# Reshaping a nanobody against proteasome assembly chaperone 3

Target, proteasome assembly chaperone 3: MEGKPLLTSKQKTEVVCGVPTQVVCTSFNSHILVVVTQFGKMGTLVSLEPSTVAGDISKPVLTTKVLLGQDEPLIHVFAKNLVTFVSQEAGNRAVLLALAVKDRSVEGLKALKEVIQSCQVQ

Starting nanobody: QVQLVESGGGMVQPGGSLRLSCAASGFTISEALMSWVRRAPGKGPEWVSTIIAAINMINYADSVKGRFTISRDNAKNTLYLQMNSLKPEDTALYYCAAVLFSTLRLHWGQGTQVTVSS

Folding the sequences together gives this model.
Amino acid sequence: MEGKPLLTSKQKTEVVCGVPTQVVCTSFNSHILVVVTQFGKMGTLVSLEPSTVAGDISKPVLTTKVLLGQDEPLIHVFAKNLVTFVSQEAGNRAVLLALAVKDRSVEGLKALKEVIQSCQVQ
Amino acid sequence: QVQLVESGGGMVQPGGSLRLSCAASGFTISEALMSWVRRAPGKGPEWVSTIIAAINMINYADSVKGRFTISRDNAKNTLYLQMNSLKPEDTALYYCAAVLFSTLRLHWGQGTQVTVSS
């Protein structure tokens, strides 16, 4: 019990749709940190937390909140599409996402998800 | 109780330097995402720089890259911003911000004023 690591981290750099992209995934006790950065920038910081809808037999939904950066119209949808699987595969832990990628295309999203999958932690 | 206390602001001429400090209590800065954010008169908040010590990651806004350096001293639980080659457009109230990994809650300090003018 005392020997369990408090921090597990994986990272990878890939070219995503022509742009060098760094992905870092780090497991903390209560949540997963996912950083997706291009050009050394933090971008927008978004928290994704499971809903506390009590008594519902449906699976939880994630609520998104922009903590820092521009709360542009599509960031919430993009963030959910990008990292909901991370939360689901980590026992519905919350995700803190730092996203510095301007491309909102489906091609870009799919490529980023693959890189994140290769960096998943538990 | 979480507290962030900024200091080190003041008046300086263009081209000058200042070092801001943010003393943190109630949490360990290495277990948080720490940022500097500034608010110029009549404008909304502008992100300046972030350090995530746990993963050795540092990022800067384009407007300050090469002039500002974020750092920390874990023994003093203090975040710093070294600001060199200051310009009038750097005039702002500078805030320390923290997102604790344990709670995912954002905390702010009171801010410290930086004024760059002749």

The site was a largely hydrophobic surface formed by the target's strands, including Phe28, Leu33, Leu45 and Leu96, together with a loop carrying Gly40, Lys41 and Met42. The nanobody met it with its three binding loops (CDR1 to CDR3) and part of its framework. Residues are numbered sequentially along each chain, not by an antibody scheme.

Nothing was measured: all structures and effects on binding were computed. Each variant was built on, and compared with, the best design so far, called the working design.

## 1. M57N

Met57 in CDR2 rested against target Val35. In terms of predicted binding, M57N was neither a gain nor a loss, and it was not kept. Asn57 only grazed target Gln22, suggesting that the methionine's contact had contributed little.

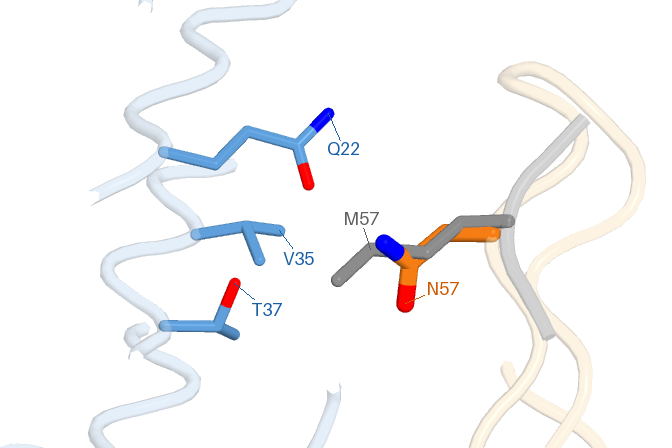
M57N beside target Gln22, Val35 and Thr37, with the old side chain gray, the new one orange and target residues blue. These views use one predicted model apiece and draw its polar contacts as dashes; the text counts only contacts that most of the models share.

## 2. L33F

The binder's Leu33, in CDR1, touched target Met42 and Leu45. With L33F introduced, binding was predicted to weaken. The variant could not be placed reliably on the target, so its contacts were unknown. A rigid ring may not have fitted the space that leucine filled.

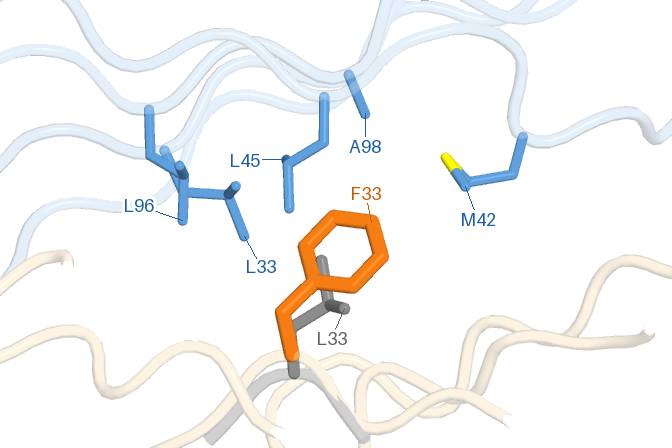
L33F among target Leu33, Met42, Leu45, Leu96 and Ala98.

## 3. F101W and R105W

In CDR3, Phe101 lay against target Phe28, Leu33 and Leu96, with a backbone hydrogen bond to His31, while Arg105 formed a salt bridge with target Glu49. The modelled effect of changing both to tryptophan was detrimental. No dependable complex emerged, and either added bulk or lost charge could have been responsible.

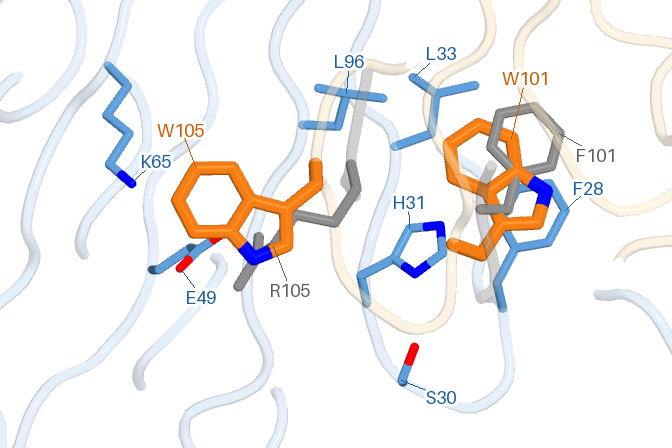
F101W and R105W with target Phe28, His31, Leu33, Glu49 and Leu96.

## 4. L33M and A54F

Binder Leu33 contacted target Met42 and Leu45, whereas Ala54 in CDR2 only brushed target Leu7 and Phe28. Together, L33M and A54F were predicted to be detrimental to binding. The variant's placement was uncertain, and the cost of a more flexible methionine could not be separated from that of a larger phenylalanine.

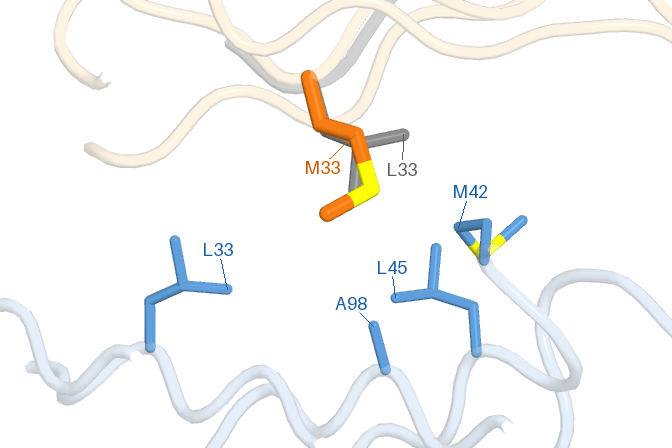
L33M among target Leu33, Met42, Leu45 and Ala98.

## 5. L33W and M57S

These mutations replaced binder Leu33, next to target Met42 and Leu45, and binder Met57, next to target Val35. The variant showed a loss in computed affinity and had no well-defined binding position. Every replacement of Leu33 had fared worse, hinting that leucine's shape mattered, although only L33F tested this alone.

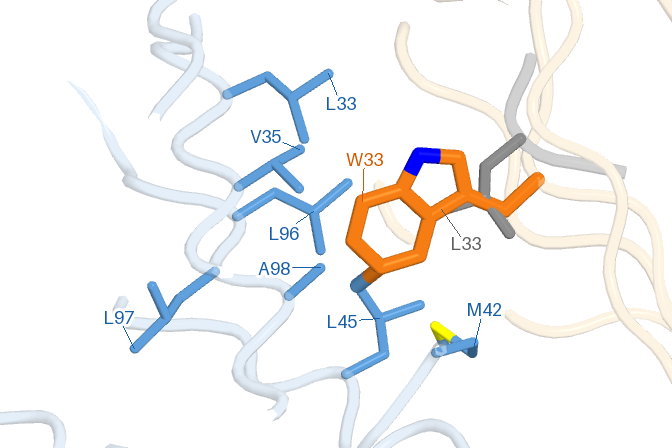
L33W among target Leu33, Val35, Met42, Leu45 and Leu96.

## 6. F101G

F101G removed the binder ring that touched target Phe28, Leu33 and Leu96. The mutation was expected to weaken the complex. No contacts could be assigned with confidence, but glycine offers no side chain for packing and may also have loosened CDR3.

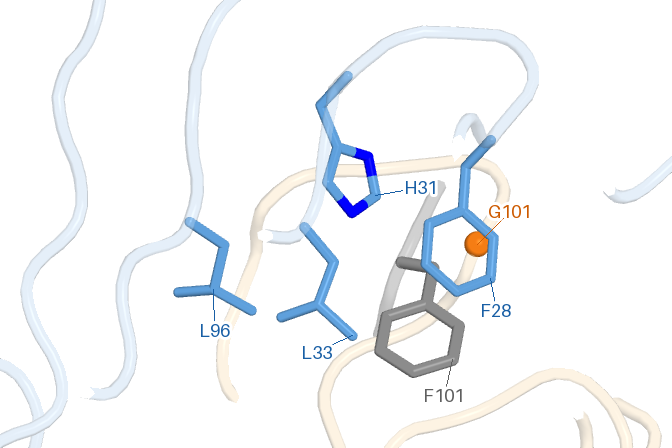
F101G with target Phe28, His31, Leu33 and Leu96.

## 7. I58L

Ile58 in CDR2 had no consistent contact with the target. For predicted binding, I58L was a step backward, and the bound arrangement became uncertain. Direct contacts did not explain this result.

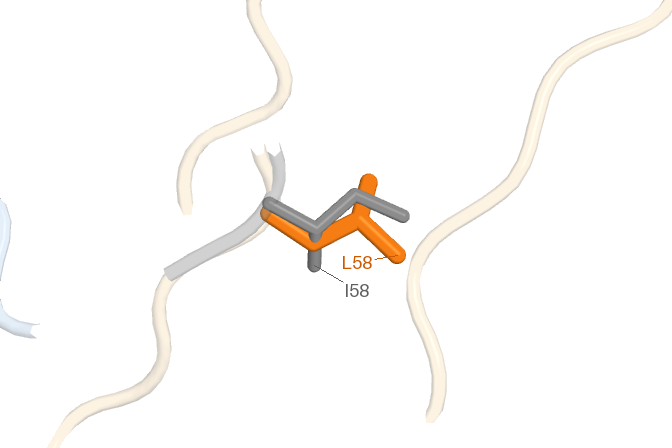
I58L, with no target residue near enough to draw.

## 8. N59K and F101T

Asn59 in CDR2 lay along target Gly40, Lys41 and Met42, hydrogen-bonding to the Gly40 backbone, and binder Phe101 covered target Phe28, Leu33 and Leu96. With N59K and F101T introduced, binding was predicted to stay about the same, so neither was kept.

Lys59 stayed against the loop but hydrogen-bonded to target Gln22. Thr101 retained the Phe28 contact and the backbone bond to target His31, and binder Ile52 reached target Met42. A ring at 101 thus seemed dispensable, though the two mutations may have offset each other.

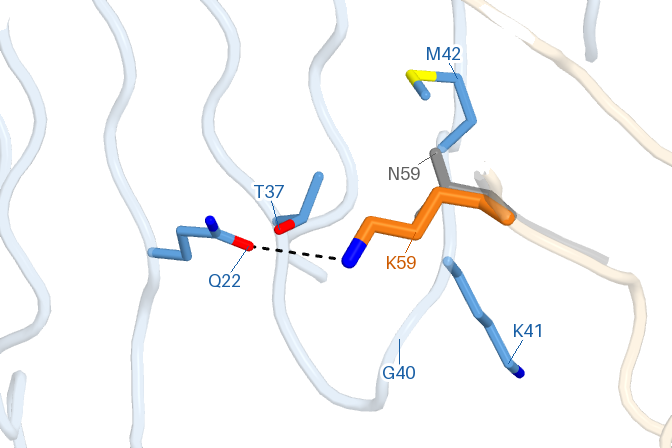
N59K beside target Gln22, Thr37, Gly40, Lys41 and Met42.

## 9. I55N

Ile55 in CDR2 sat on target Val24 and Thr26. The computed effect of I55N on binding was detrimental. No reliable placement was found; the polar amide was probably a poor substitute for a hydrophobic side chain on these strands.

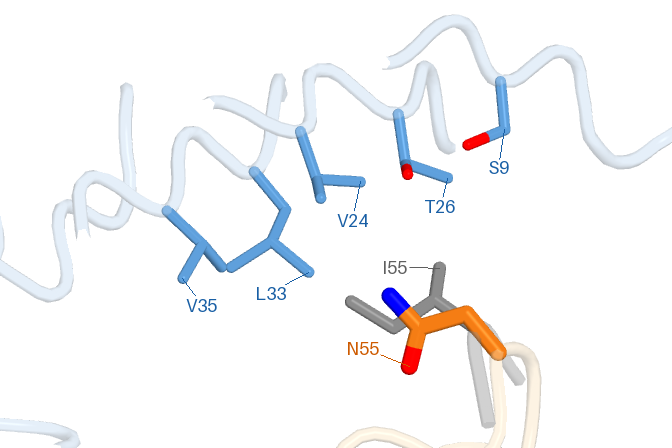
I55N laid onto the earlier design's pose, with target Ser9, Val24, Thr26, Leu33 and Val35.

## 10. F101Q

F101Q put an amide where the binder's ring had met target Phe28, Leu33 and Leu96. It was predicted to be detrimental relative to the working design. The new contacts were unresolved, but burying a flexible polar side chain on this hydrophobic patch would plausibly be costly.

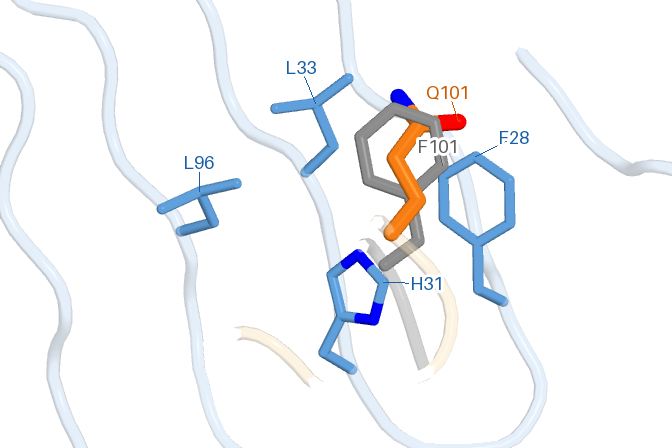
F101Q with target Phe28, His31, Leu33 and Leu96.

## 11. N59Y and F101V

This pair altered binder Asn59, on the target's Gly40 to Met42 loop, and binder Phe101, on target Phe28, Leu33 and Leu96. The variant showed a large gain in computed affinity and became the working design.

Tyr59 gave up the Gly40 hydrogen bond but covered the loop and extended to target Thr37. Val101, branched like the earlier threonine, kept the Phe28 contact and the backbone bond to target His31. Binder Met57 left target Val35. Tyrosine's broad face may have helped, but this variant alone could not divide the credit.

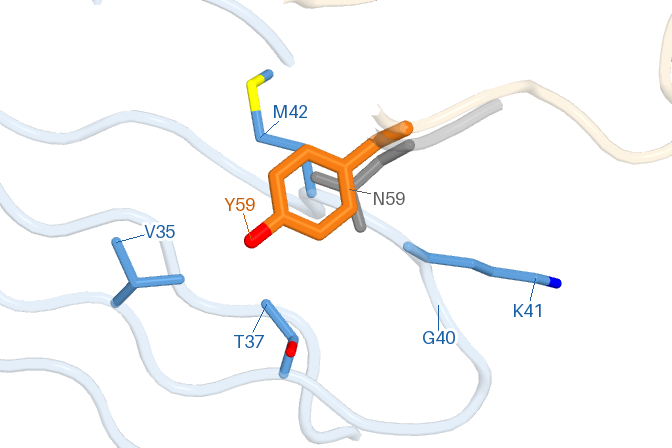
N59Y beside target Val35, Thr37, Gly40, Lys41 and Met42.

## 12. R105H

In the new working design, binder Arg105 no longer held a steady contact with target Glu49 or any other target residue. R105H was expected to weaken the complex greatly. His105 made no lasting contact either, so contacts left the loss unexplained. Arginine's positive charge may have mattered at longer range.

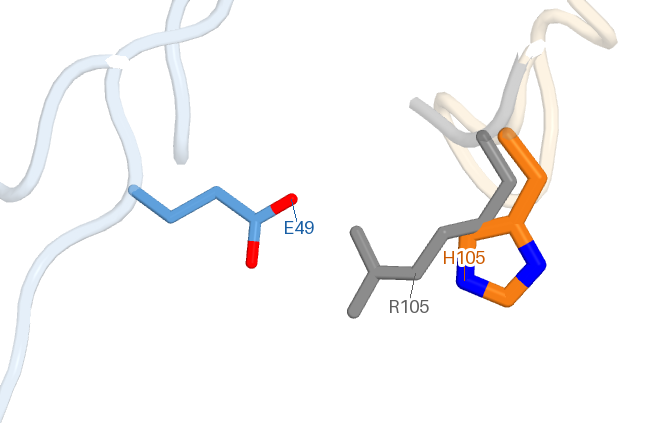
R105H near target Glu49.

## 13. L104Y and L106M

In CDR3, Leu104 touched target His31, Ser47, Glu49 and Leu96, and Leu106 touched target Leu67 and Leu68. In predicted binding, L104Y with L106M was a large step backward.

Tyr104 added contacts with target Ala94 and Val95 and a hydrogen bond to the Leu96 backbone, while Met106 kept the same partners. The added contacts did not account for the loss, which might have reflected strain around tyrosine or a poorer fit for methionine.

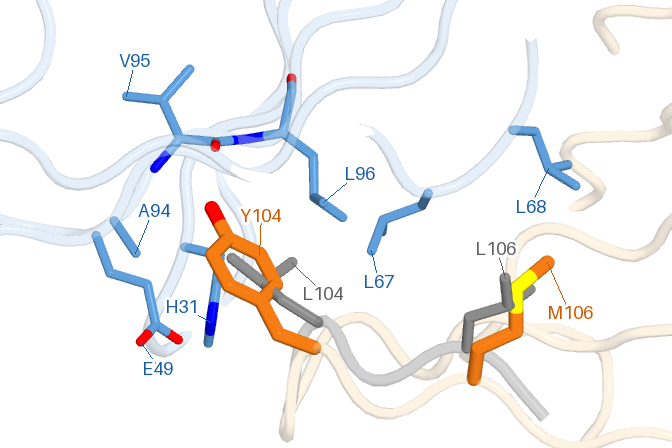
L104Y and L106M with target His31, Glu49, Leu67, Leu68, Ala94, Val95 and Leu96.

## 14. I52S

Ile52 in CDR2 leaned on target Leu33. With I52S introduced, binding was predicted to weaken sharply. Serine lost that contact, and although framework Trp47 gained a hydrogen bond to the target's Gly43 backbone and a contact with Leu68, these apparently could not replace the hydrophobic packing.

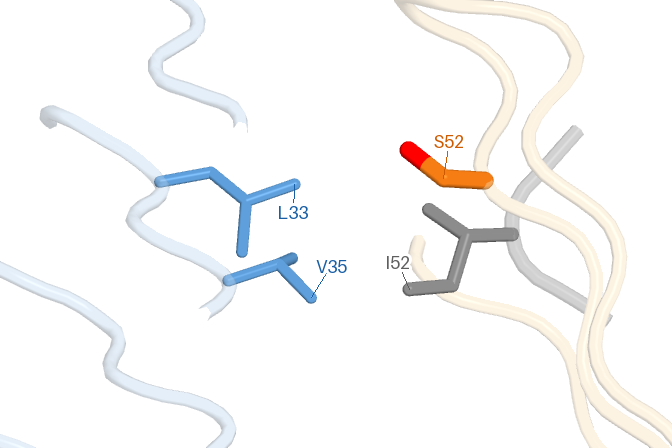
I52S near target Leu33 and Val35.

## 15. I55Q

Binder Ile55 now rested on target Thr26. The modelled effect of I55Q was strongly detrimental. Gln55 still touched Thr26, and binder Met57 gained target Val24, so lost contacts were not the explanation. As with I55N, the likely cost was taking an amide out of water without supplying hydrogen-bond partners.

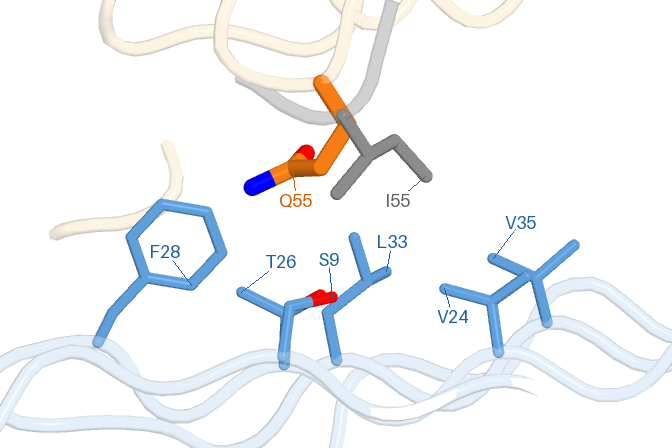
I55Q with target Ser9, Val24, Thr26, Phe28, Leu33 and Val35.

## 16. M57L

Binder Met57 by now only skimmed target Gln11, Gln22 and Val24. M57L was predicted to be beneficial and was carried forward. Leu57 settled against Val24, and binder Tyr59 gained a hydrogen bond to Gln22. The compact, branched side chain probably fitted this strand surface better than flexible methionine.

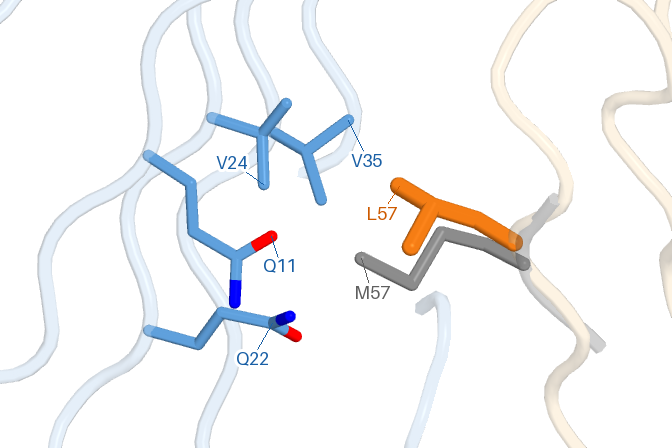
M57L beside target Gln11, Gln22, Val24 and Val35.

## 17. L104H

Binder Leu104 occupied a partly polar patch of target His31, Ser47, Glu49 and Leu96. Variant L104H showed a gain in computed affinity and became the working design.

His104 hydrogen-bonded to Ser47 and lay against target Ser47, Ala94, Val95 and Leu96, suggesting that a modest polar ring suited this mixed surface. Elsewhere, binder Glu31, Leu33 and Ser102 gained contacts with target Phe28, Leu33 and His31, respectively. Binder Ile55 left target Thr26, and Val101 lost its backbone bond to target His31.

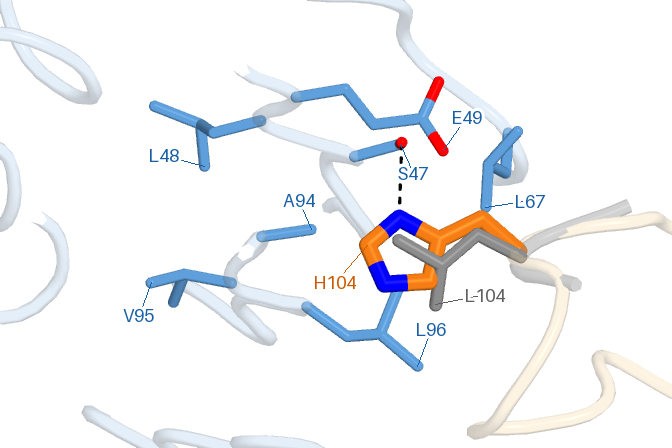
L104H with target Ser47, Glu49, Ala94, Val95 and Leu96.

## 18. S102H

Ser102 in CDR3 sat against target His31. S102H was expected to weaken the complex. His102 made a backbone hydrogen bond to His31 in place of that packing. Binder Ile55 regained target Thr26 and His104 reached target His31 and Glu49, but binder Glu31 lost target Phe28. The larger side chain may have shifted the nanobody into a poorer fit.

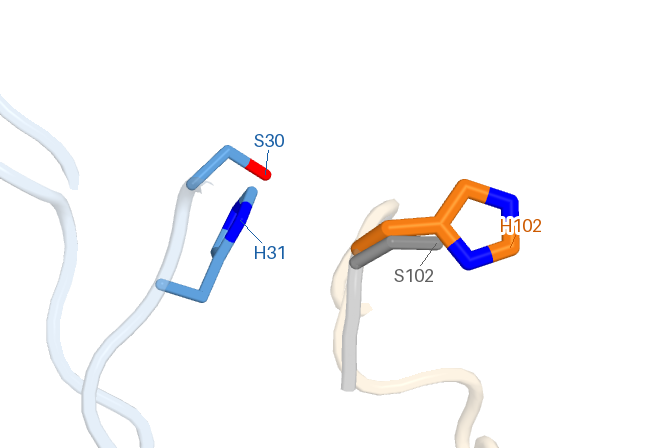
S102H beside target Ser30 and His31.

## 19. Y59N

Y59N restored the binder's original asparagine where Tyr59 had hydrogen-bonded to target Gln22 and covered Thr37, Gly40, Lys41 and Met42. In predicted binding, it was a large step backward.

Asn59 recovered the Gly40 backbone bond but lost Gln22 and Thr37. Binder Ile55 moved from target Leu7 to Val24, binder Leu57 moved from target Val24 to Val35, and framework Trp47 left target Lys41. This reversal isolated tyrosine's contribution in the working design, suggesting that its ring and hydroxyl held CDR2 in position.

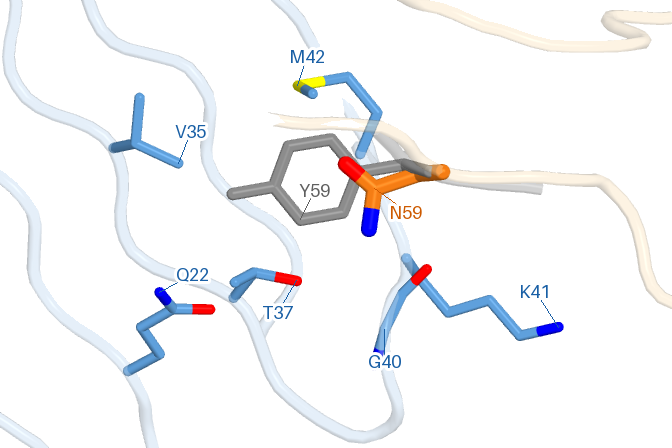
Y59N beside target Gln22, Val35, Thr37, Gly40, Lys41 and Met42.

## The final design and what the target wanted

The best design was variant 17, carrying M57L, N59Y, F101V and L104H. It was predicted to bind far better than the starting nanobody, through a confidently modelled interface.

Final sequence: QVQLVESGGGMVQPGGSLRLSCAASGFTISEALMSWVRRAPGKGPEWVSTIIAAINLIYYADSVKGRFTISRDNAKNTLYLQMNSLKPEDTALYYCAAVLVSTHRLHWGQGTQVTVSS

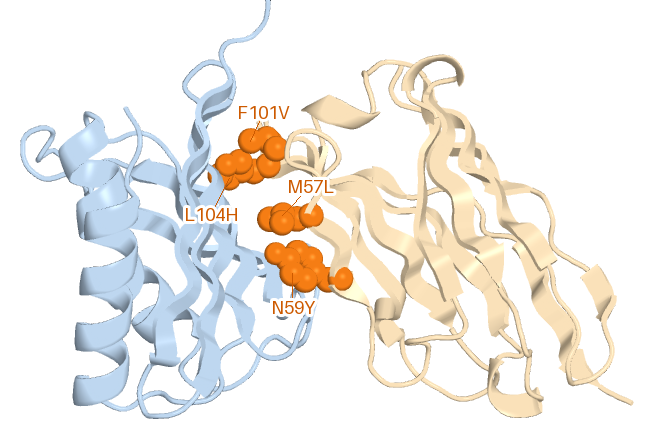
The final complex, with the target pale blue, the binder pale orange and side chains that differ from the start as orange spheres.

The predictions favored tyrosine at binder position 59, spanning the target's Gly40 to Met42 loop and hydrogen-bonding to Gln22. Over the strands they favored branched hydrophobic side chains: leucine at binder positions 33 and 57, and isoleucine at 52 and 55. In CDR3 they favored histidine at 104 to pair with target Ser47, a small serine at 102 and arginine at 105. Valine suited 101, although it was never tested alone. Binder Trp47, Val99, Leu106 and Trp108 supplied further packing, and Asp62 formed a salt bridge with target Lys41.

The predictions disfavored aromatic bulk at binder position 33, polar replacements at 52 and 55, glycine or glutamine at 101, and the pairing of Tyr104 with Met106. They also argued for leaving Ile58 and Arg105 alone, since mutating either reduced predicted binding even when it had no steady contact with the target.